Student: What is the target, and where does the binder sit?

Tutor: It is a carrier domain-containing protein from Paenibacillus, possibly just one domain of it. The site spans helices and neighboring loops. No binder here has been made or tested; structures and outcomes alike are predictions.

Student: The target sequence is: MMDGEDMMDQIQQRVEVLLRLFVKCDISLEPESVFTDLEMDSLTYIKFIVEVERALQLDFDPYLLVAGHFPTVGDLTAYLWSKNGEGCATDA

The starting binder, a nanobody numbered sequentially along its chain, is: QVQLQESGGGLVQAGGSLRLSCAASGSILSIGMTDWDRQAPGKQRELVATILNNGRTAYADSVKGRFTISRDNAKNTVYLQMNSLKPEDTAVYYCNAFQSVGGNRLAMYWGQGTQVTVSS

Modelled complex:
Amino acid sequence: MMDGEDMMDQIQQRVEVLLRLFVKCDISLEPESVFTDLEMDSLTYIKFIVEVERALQLDFDPYLLVAGHFPTVGDLTAYLWSKNGEGCATDA
Amino acid sequence: QVQLQESGGGLVQAGGSLRLSCAASGSILSIGMTDWDRQAPGKQRELVATILNNGRTAYADSVKGRFTISRDNAKNTVYLQMNSLKPEDTAVYYCNAFQSVGGNRLAMYWGQGTQVTVSS
Repeated sequence: MMDGEDMMDQIQQRVEVLLRLFVKCDISLEPESVFTDLEMDSLTYIKFIVEVERALQLDFDPYLLVAGHFPTVGDLTAYLWSKNGEGCATDA
Repeated sequence: QVQLQESGGGLVQAGGSLRLSCAASGSILSIGMTDWDRQAPGKQRELVATILNNGRTAYADSVKGRFTISRDNAKNTVYLQMNSLKPEDTAVYYCNAFQSVGGNRLAMYWGQGTQVTVSS
């Protein structure tokens, strides 16, 4: 059974995999990575956030599509982790 | 409740091939993202391959060109075709999936793992 730290790591890895599909340069992706440093234009950033929403089947507020809302990759991961209850999401 | 079950592991000689299967008890397509991880003894779990609902795929550099992830929607199954296997591919391979519950909760699912052993 995964604990909370293992689940956060799993979310972070998936965010990084999704982000790699949009980042062209060979830059290491880490929780501390700043989105503005990844050379993504606003359209590419929006496409990435929409891809995350679709891949995880979450309903993001349109407010989250504003560039700069998540300064770092880890900030996005923390937001997604806040959507994940402790353990499996099988509780009512 | 989605349950994932891996199969297809085993012992194989270097240079050989294996095909892993991840079968879901629910609709894996509703999850949107399915991946394969692996964990070798004494090492951290690493992402090997991923496939999205729209068919996009991504691979770890260590397996690129040798492994192929695919999905059969009719069988609710995701596959990992592993070719040109090396001893360093020896690990327990896990199928993982994410599922939204009510649009606001994120459930993470993983299988029990299947052992792959590549002998030199």

In which direction does replacing the binder's asparagine 96 with arginine and asparagine 104 with glutamate push binding?

Tutor: Downward, by prediction, so the starting design remains the parent, the best design so far. In CDR3, Asn96 grazes target Arg14, and Asn104 grazes target Leu58 and Lys83. The variant has no reliable pose. Arginine might repel Arg14, but either replacement could be responsible.

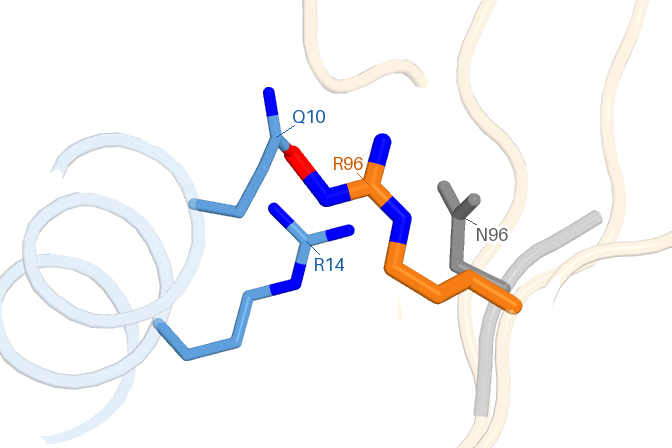
Asparagine 96 to arginine near target Gln10 and Arg14, with the old side chain gray, the new one orange and target residues blue. Each close-up shows one of several predicted models, with close polar atoms joined by dashes; the description keeps to bonds found in a majority of the models.

Student: How does glycine 55 to glutamate change affinity?

Tutor: It probably leaves predicted affinity about unchanged, and the parent stays. Neither residue at this CDR2 position keeps steady contact with the target.

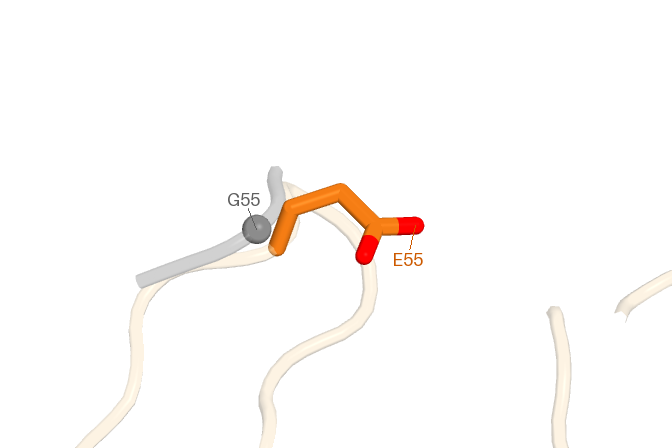
Glycine 55 to glutamate, with no target residue close enough to draw.

Student: What does methionine 108 to valine do to the strength of the complex?

Tutor: It weakens the modelled complex and is dropped. Met108 in CDR3 rests against target Met7 and Gln10, whereas the variant finds no dependable pose. Short, branched valine may lack the reach.

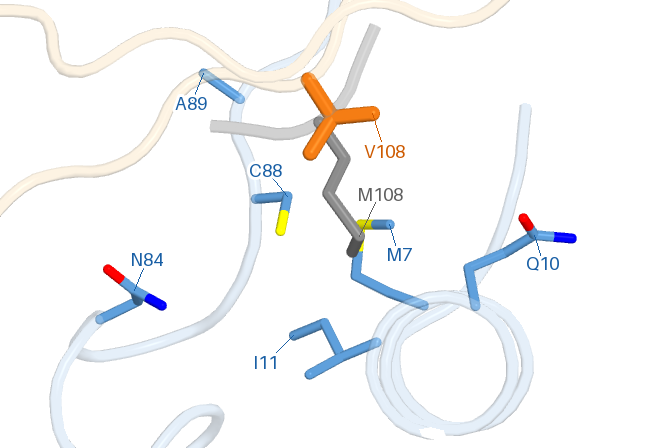
Methionine 108 to valine, with nearby target residues including Met7, Gln10 and Ile11.

Student: Consider phenylalanine 98 to methionine. Does it raise, lower, or preserve binding?

Tutor: It raises predicted binding greatly, giving a new parent. Both side chains at this CDR3 position lie against target Arg14 and Leu56. The binder's Asn96 gains a hydrogen bond to Arg14, and its Met33 and Leu106 reach target Val17 and Leu58 respectively, though its Asn54 loses a bond to target Glu51. A flexible chain may let the surfaces settle better than a rigid ring does.

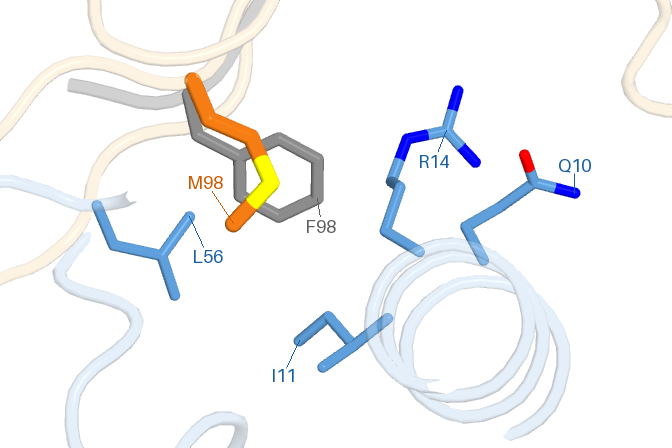
Phenylalanine 98 to methionine among target Gln10, Ile11, Arg14 and Leu56.

Student: In what direction, if any, would methionine 98 to leucine with alanine 107 to tyrosine move binding?

Tutor: Upward in the prediction, and both are carried forward. Leu98 keeps the same partners. In CDR3, Ala107 only brushes target Glu86, while tyrosine's broader surface lies against target Gly85. The binder's Ser100 also gains a backbone hydrogen bond with target Leu56. The credit cannot be divided.

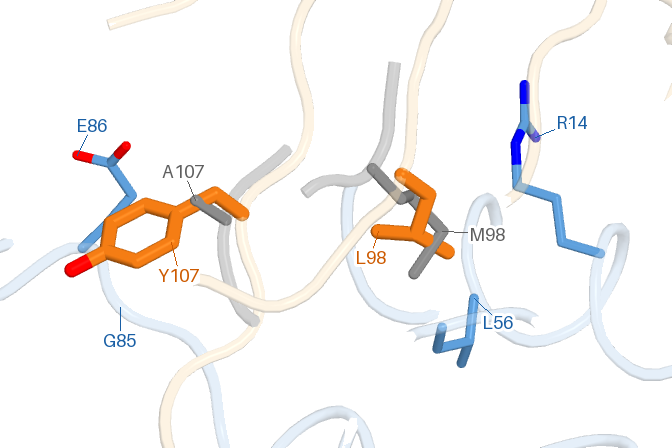
Methionine 98 to leucine and alanine 107 to tyrosine, with target Arg14, Leu56, Gly85 and Glu86.

Student: Which way does arginine 56 to leucine push binding?

Tutor: Downward, as computed, so arginine stays. This CDR2 residue leans on target Leu21 and hydrogen-bonds to its backbone. Leucine hardly reaches Leu21 and its side chain cannot donate that bond, which plausibly explains the loss.

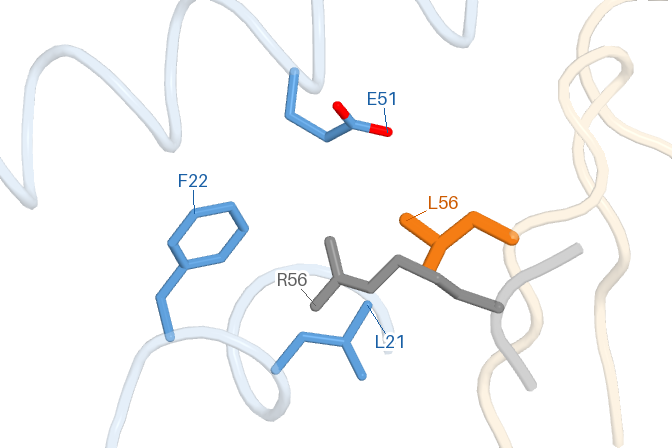
Arginine 56 to leucine near target Leu21, Phe22 and Glu51.

Student: How do threonine 34 to glutamine and methionine 108 to leucine change affinity?

Tutor: They probably raise it, and this modelled variant becomes the parent. In CDR1, Thr34 has no lasting contact and Gln34 just skims target Arg14. Position 108 trades target Gln10 and Arg14 for Met7 and Gln10. New hydrogen bonds join the binder's Met33 backbone, Asp35 and Asp37 to target Arg14, Gln13 and Gln10 respectively, although Asp37 loses its salt bridge with Arg14. This polar network may underlie the gain, but neither replacement is isolated.

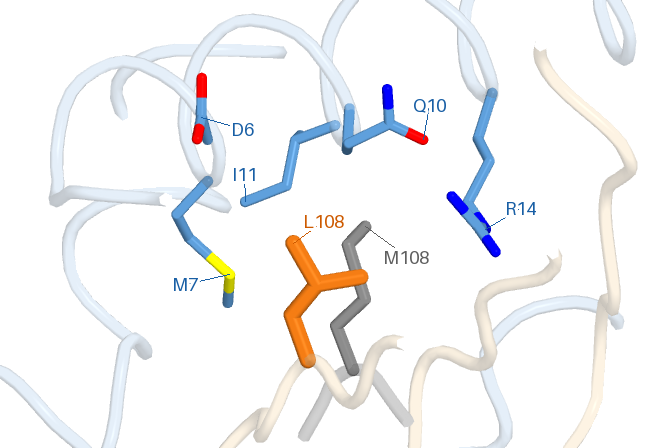
Methionine 108 to leucine beside target Asp6, Met7, Gln10, Ile11 and Arg14.

Student: What do threonine 50 to proline and leucine 106 to isoleucine do to the complex?

Tutor: They weaken it greatly in the model, and the parent stands. Position 50 in CDR2 still touches target Val17. Position 106 in CDR3 keeps its packing with target Leu58 and Lys83 and its backbone bonds to Lys83 and Gly85. Yet the binder's Met33 and Asp35 lose their recently gained hydrogen bonds. Proline may distort its strand, though the local contacts don't show why.

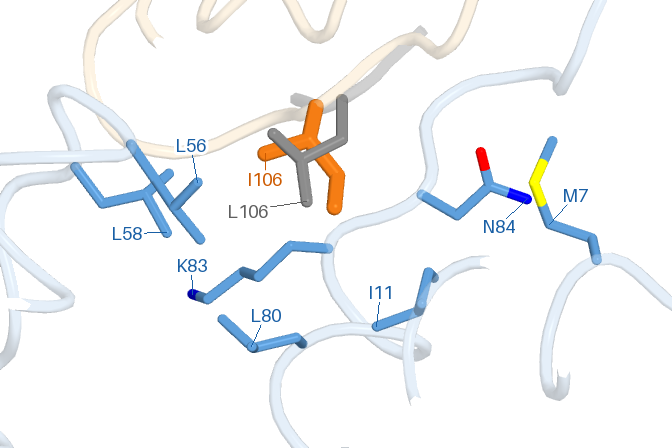
Leucine 106 to isoleucine among target residues including Leu56, Leu58 and Lys83.

Student: Take isoleucine 28 to glycine with isoleucine 31 to proline. Is binding raised, lowered, or preserved?

Tutor: Lowered, by prediction, so neither is kept. In CDR1, position 28 has no steady contact and position 31 grazes target Gln57, before and after. The same Met33 and Asp35 bonds disappear, perhaps because the loop changes shape.

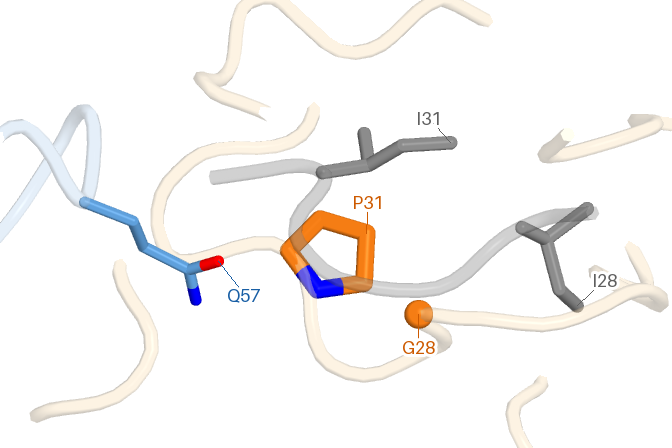
Isoleucine 31 to proline and isoleucine 28 to glycine, with target Gln57.

Student: Where, if anywhere, would asparagine 53 to leucine with glycine 103 to alanine move binding?

Tutor: Far downward, the prediction says, and both are discarded. Leu53 in CDR2 presses on target Gln57, which asparagine only brushes. Ala103 in CDR3 keeps glycine's backbone bond with target Asp59 and adds packing there and with Leu58. The binder's Met33, Asp35 and Asp37 lose hydrogen bonds, so the added bulk may displace it.

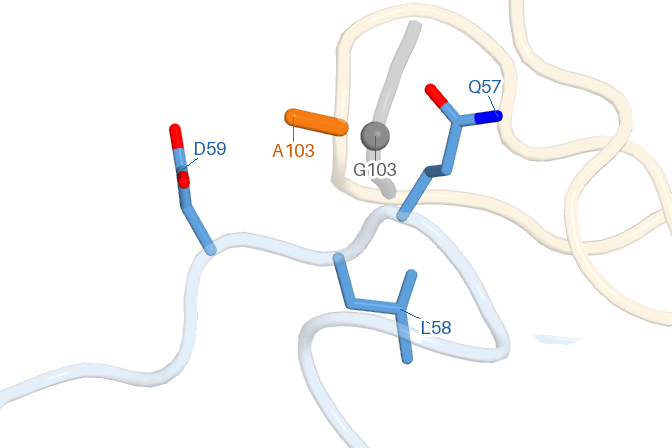
Glycine 103 to alanine beside target Gln57, Leu58 and Asp59.

Student: In which direction do aspartate 35 to tryptophan and leucine 108 to phenylalanine push binding?

Tutor: Steeply downward in the model, leaving the parent in place. Asp35 in CDR1 bonds to target Gln13 and forms a salt bridge with Arg14, while Leu108 meets target Met7 and Gln10. No trustworthy pose remains. Losing the charge is a plausible cause, as is crowding by either ring.

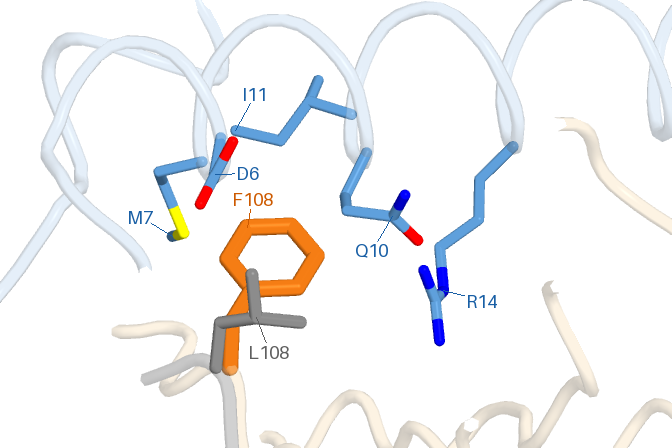
Leucine 108 to phenylalanine, laid onto the parent's pose, near target residues including Met7, Gln10 and Arg14.

Student: How do threonine 50 to tryptophan and arginine 105 to serine change affinity?

Tutor: They are predicted to lower it sharply, and are dropped. Trp50 still touches target Val17. Arg105 in CDR3 bonds to the backbone of target Asn84, whereas serine merely skims target Lys83. The lost reach or tryptophan's bulk could be responsible.

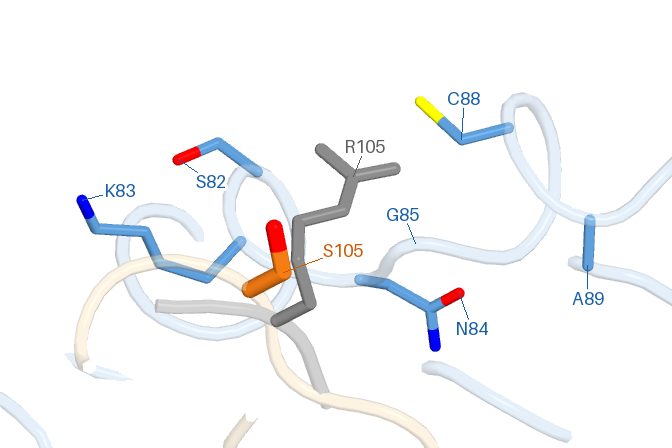
Arginine 105 to serine near target residues including Lys83, Asn84 and Gly85.

Student: What do leucine 98 to phenylalanine and tyrosine 107 to alanine do to the complex?

Tutor: They greatly weaken the computed complex, so the parent holds. Position 98 trades target Met7 for Ile11 and Leu56 while keeping Arg14, and alanine gives up tyrosine's packing against target Gly85 and Glu86. Restoring these starting residues fits the earlier gains without separating their contributions.

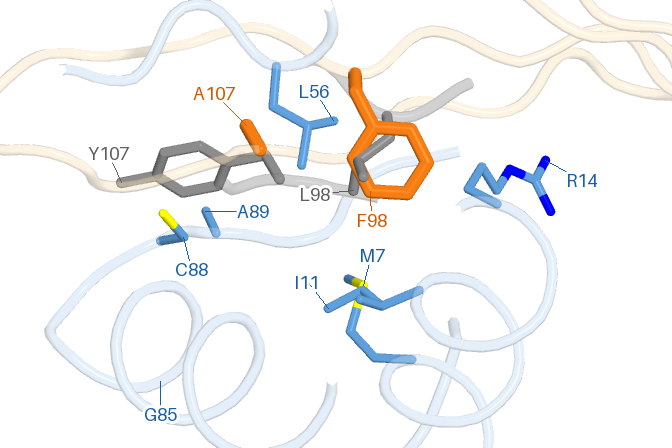
Leucine 98 to phenylalanine and tyrosine 107 to alanine, with target residues including Ile11, Arg14, Leu56 and Gly85.

Student: Consider isoleucine 31 to proline alone. Does it raise, lower, or preserve binding?

Tutor: It lowers predicted binding and is not kept. Either residue only grazes target Gln57, but the binder's Met33, Asp35 and Asp37 lose hydrogen bonds. Proline suffices for a loss without Gly28, possibly by constraining CDR1.

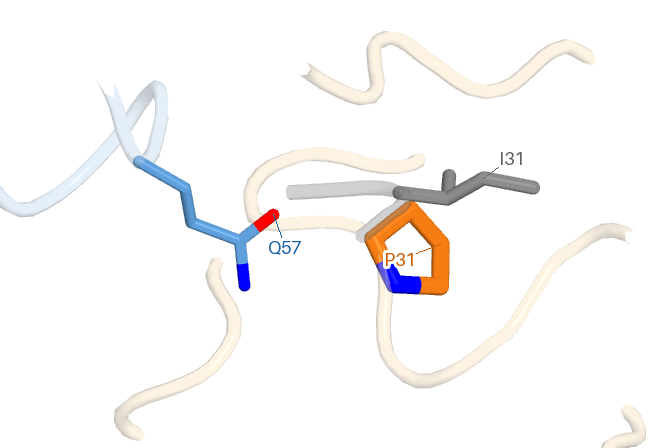
Isoleucine 31 to proline near target Gln57.

Student: In what direction, if any, would arginine 56 to isoleucine with glycine 103 to lysine move binding?

Tutor: Far downward, as modelled, and the parent is unchanged. Ile56 touches target Leu21 but loses arginine's hydrogen bond, as leucine does. Lys103 keeps the backbone bond to target Asp59 and adds packing there and with Leu58, like alanine. Either replacement may contribute.

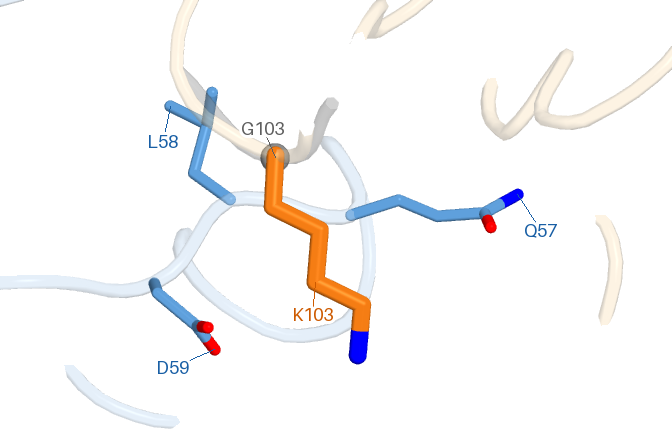
Glycine 103 to lysine beside target Gln57, Leu58 and Asp59.

Student: Which way do serine 30 to tyrosine and serine 100 to threonine push binding?

Tutor: Strongly downward by prediction, so both serines stay. Tyr30 in CDR1 turns a faint contact with target Gln57 into packing and a backbone hydrogen bond. In CDR3, Thr100 shifts serine's hydrogen bond from the backbone of target Gln57 to that of Leu56. The Met33 and Asp35 bonds vanish again, though so many different replacements break them that they may simply be delicate.

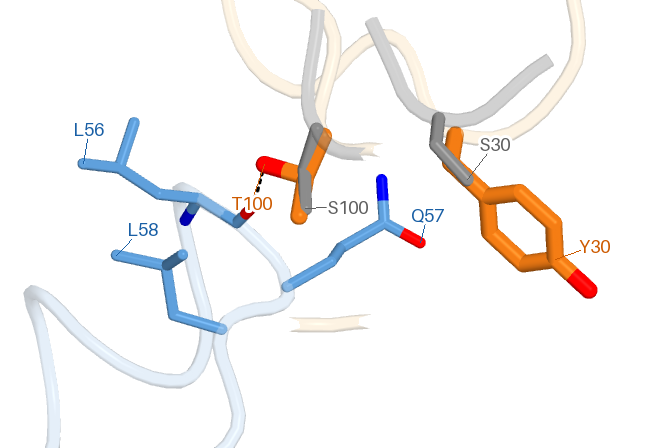
Serine 100 to threonine and serine 30 to tyrosine, with target Leu56, Gln57 and Leu58.

Student: How do glycine 32 to asparagine and aspartate 35 to isoleucine change affinity?

Tutor: Expected affinity falls steeply, and neither is adopted. Gly32 in CDR1 lies faintly against target Ala55 and Gln57. Isoleucine cannot supply Asp35's bonds to target Gln13 and Arg14, and no convincing pose emerges. That echoes Trp35, though both variants carry another replacement.

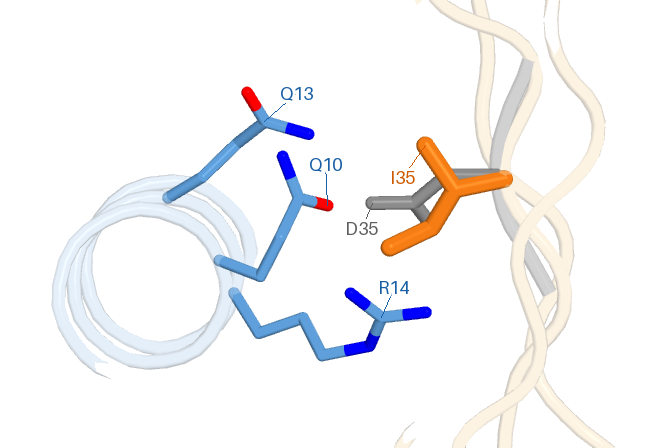
Aspartate 35 to isoleucine, laid onto the parent's pose, near target Gln10, Gln13 and Arg14.

Student: What does leucine 108 to tyrosine do to the strength of the complex?

Tutor: It weakens the predicted complex, so leucine stays. Tyrosine keeps target Met7 and Gln10, reaches Met2 and Arg14, and hydrogen-bonds to Gln10 and Arg14. Meanwhile the binder's Met33 and Asp37 lose their bonds to those last residues, and Asp35 loses target Gln13. The ring may compete with the existing network.

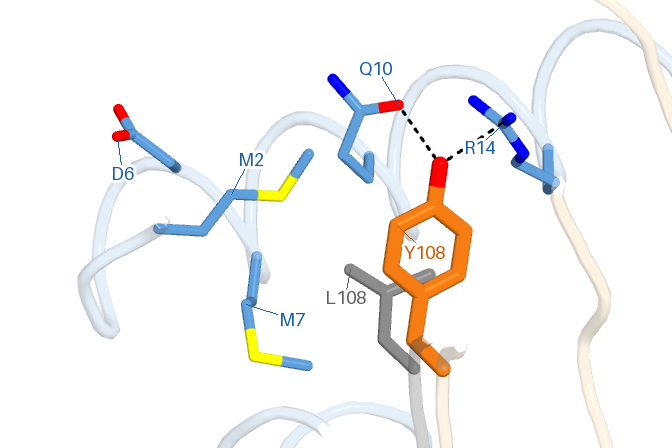
Leucine 108 to tyrosine among target Met2, Asp6, Met7, Gln10 and Arg14.

Student: Which design is best overall?

Tutor: The variant combining Gln34, Leu98, Tyr107 and Leu108, which has a confident modelled interface and far better predicted binding than the start: QVQLQESGGGLVQAGGSLRLSCAASGSILSIGMQDWDRQAPGKQRELVATILNNGRTAYADSVKGRFTISRDNAKNTVYLQMNSLKPEDTAVYYCNALQSVGGNRLYLYWGQGTQVTVSS

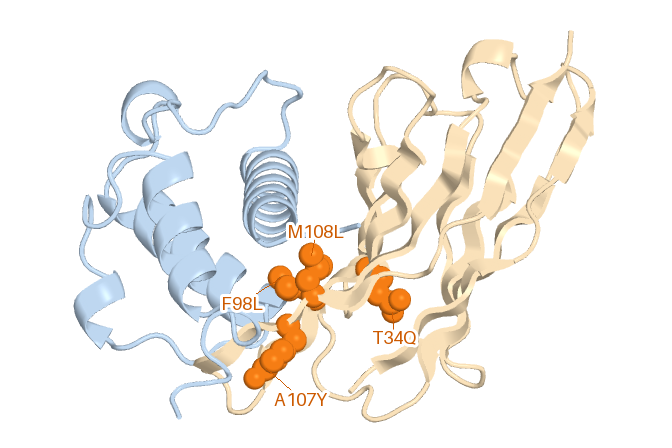
The final complex, target pale blue and binder pale orange, with side chains that differ from the start as orange spheres.

Student: What does this target want from a binder?

Tutor: The predictions favor polar partners for the target's Gln10, Gln13 and Arg14, supplied by the binder's Asp35, Asp37 and Asn96. Beside them, medium-sized nonpolar side chains suit binder positions 98 and 108, while Met33 and Leu52 cover the oily patch around target Leu18. The binder's Arg56 reaches the backbone of target Leu21. CDR3 holds the target's loops through Ser100, Gly103, Arg105, Leu106 and Tyr107, largely by hydrogen bonds to backbone.

They disfavor rings at 98 or 108, valine at 108, proline at 31 and leucine at 56. Less certainly, because those replacements come in pairs, they disfavor removing Asp35, enlarging Gly103 or replacing Thr50. Extra local contact is no guarantee of better predicted binding.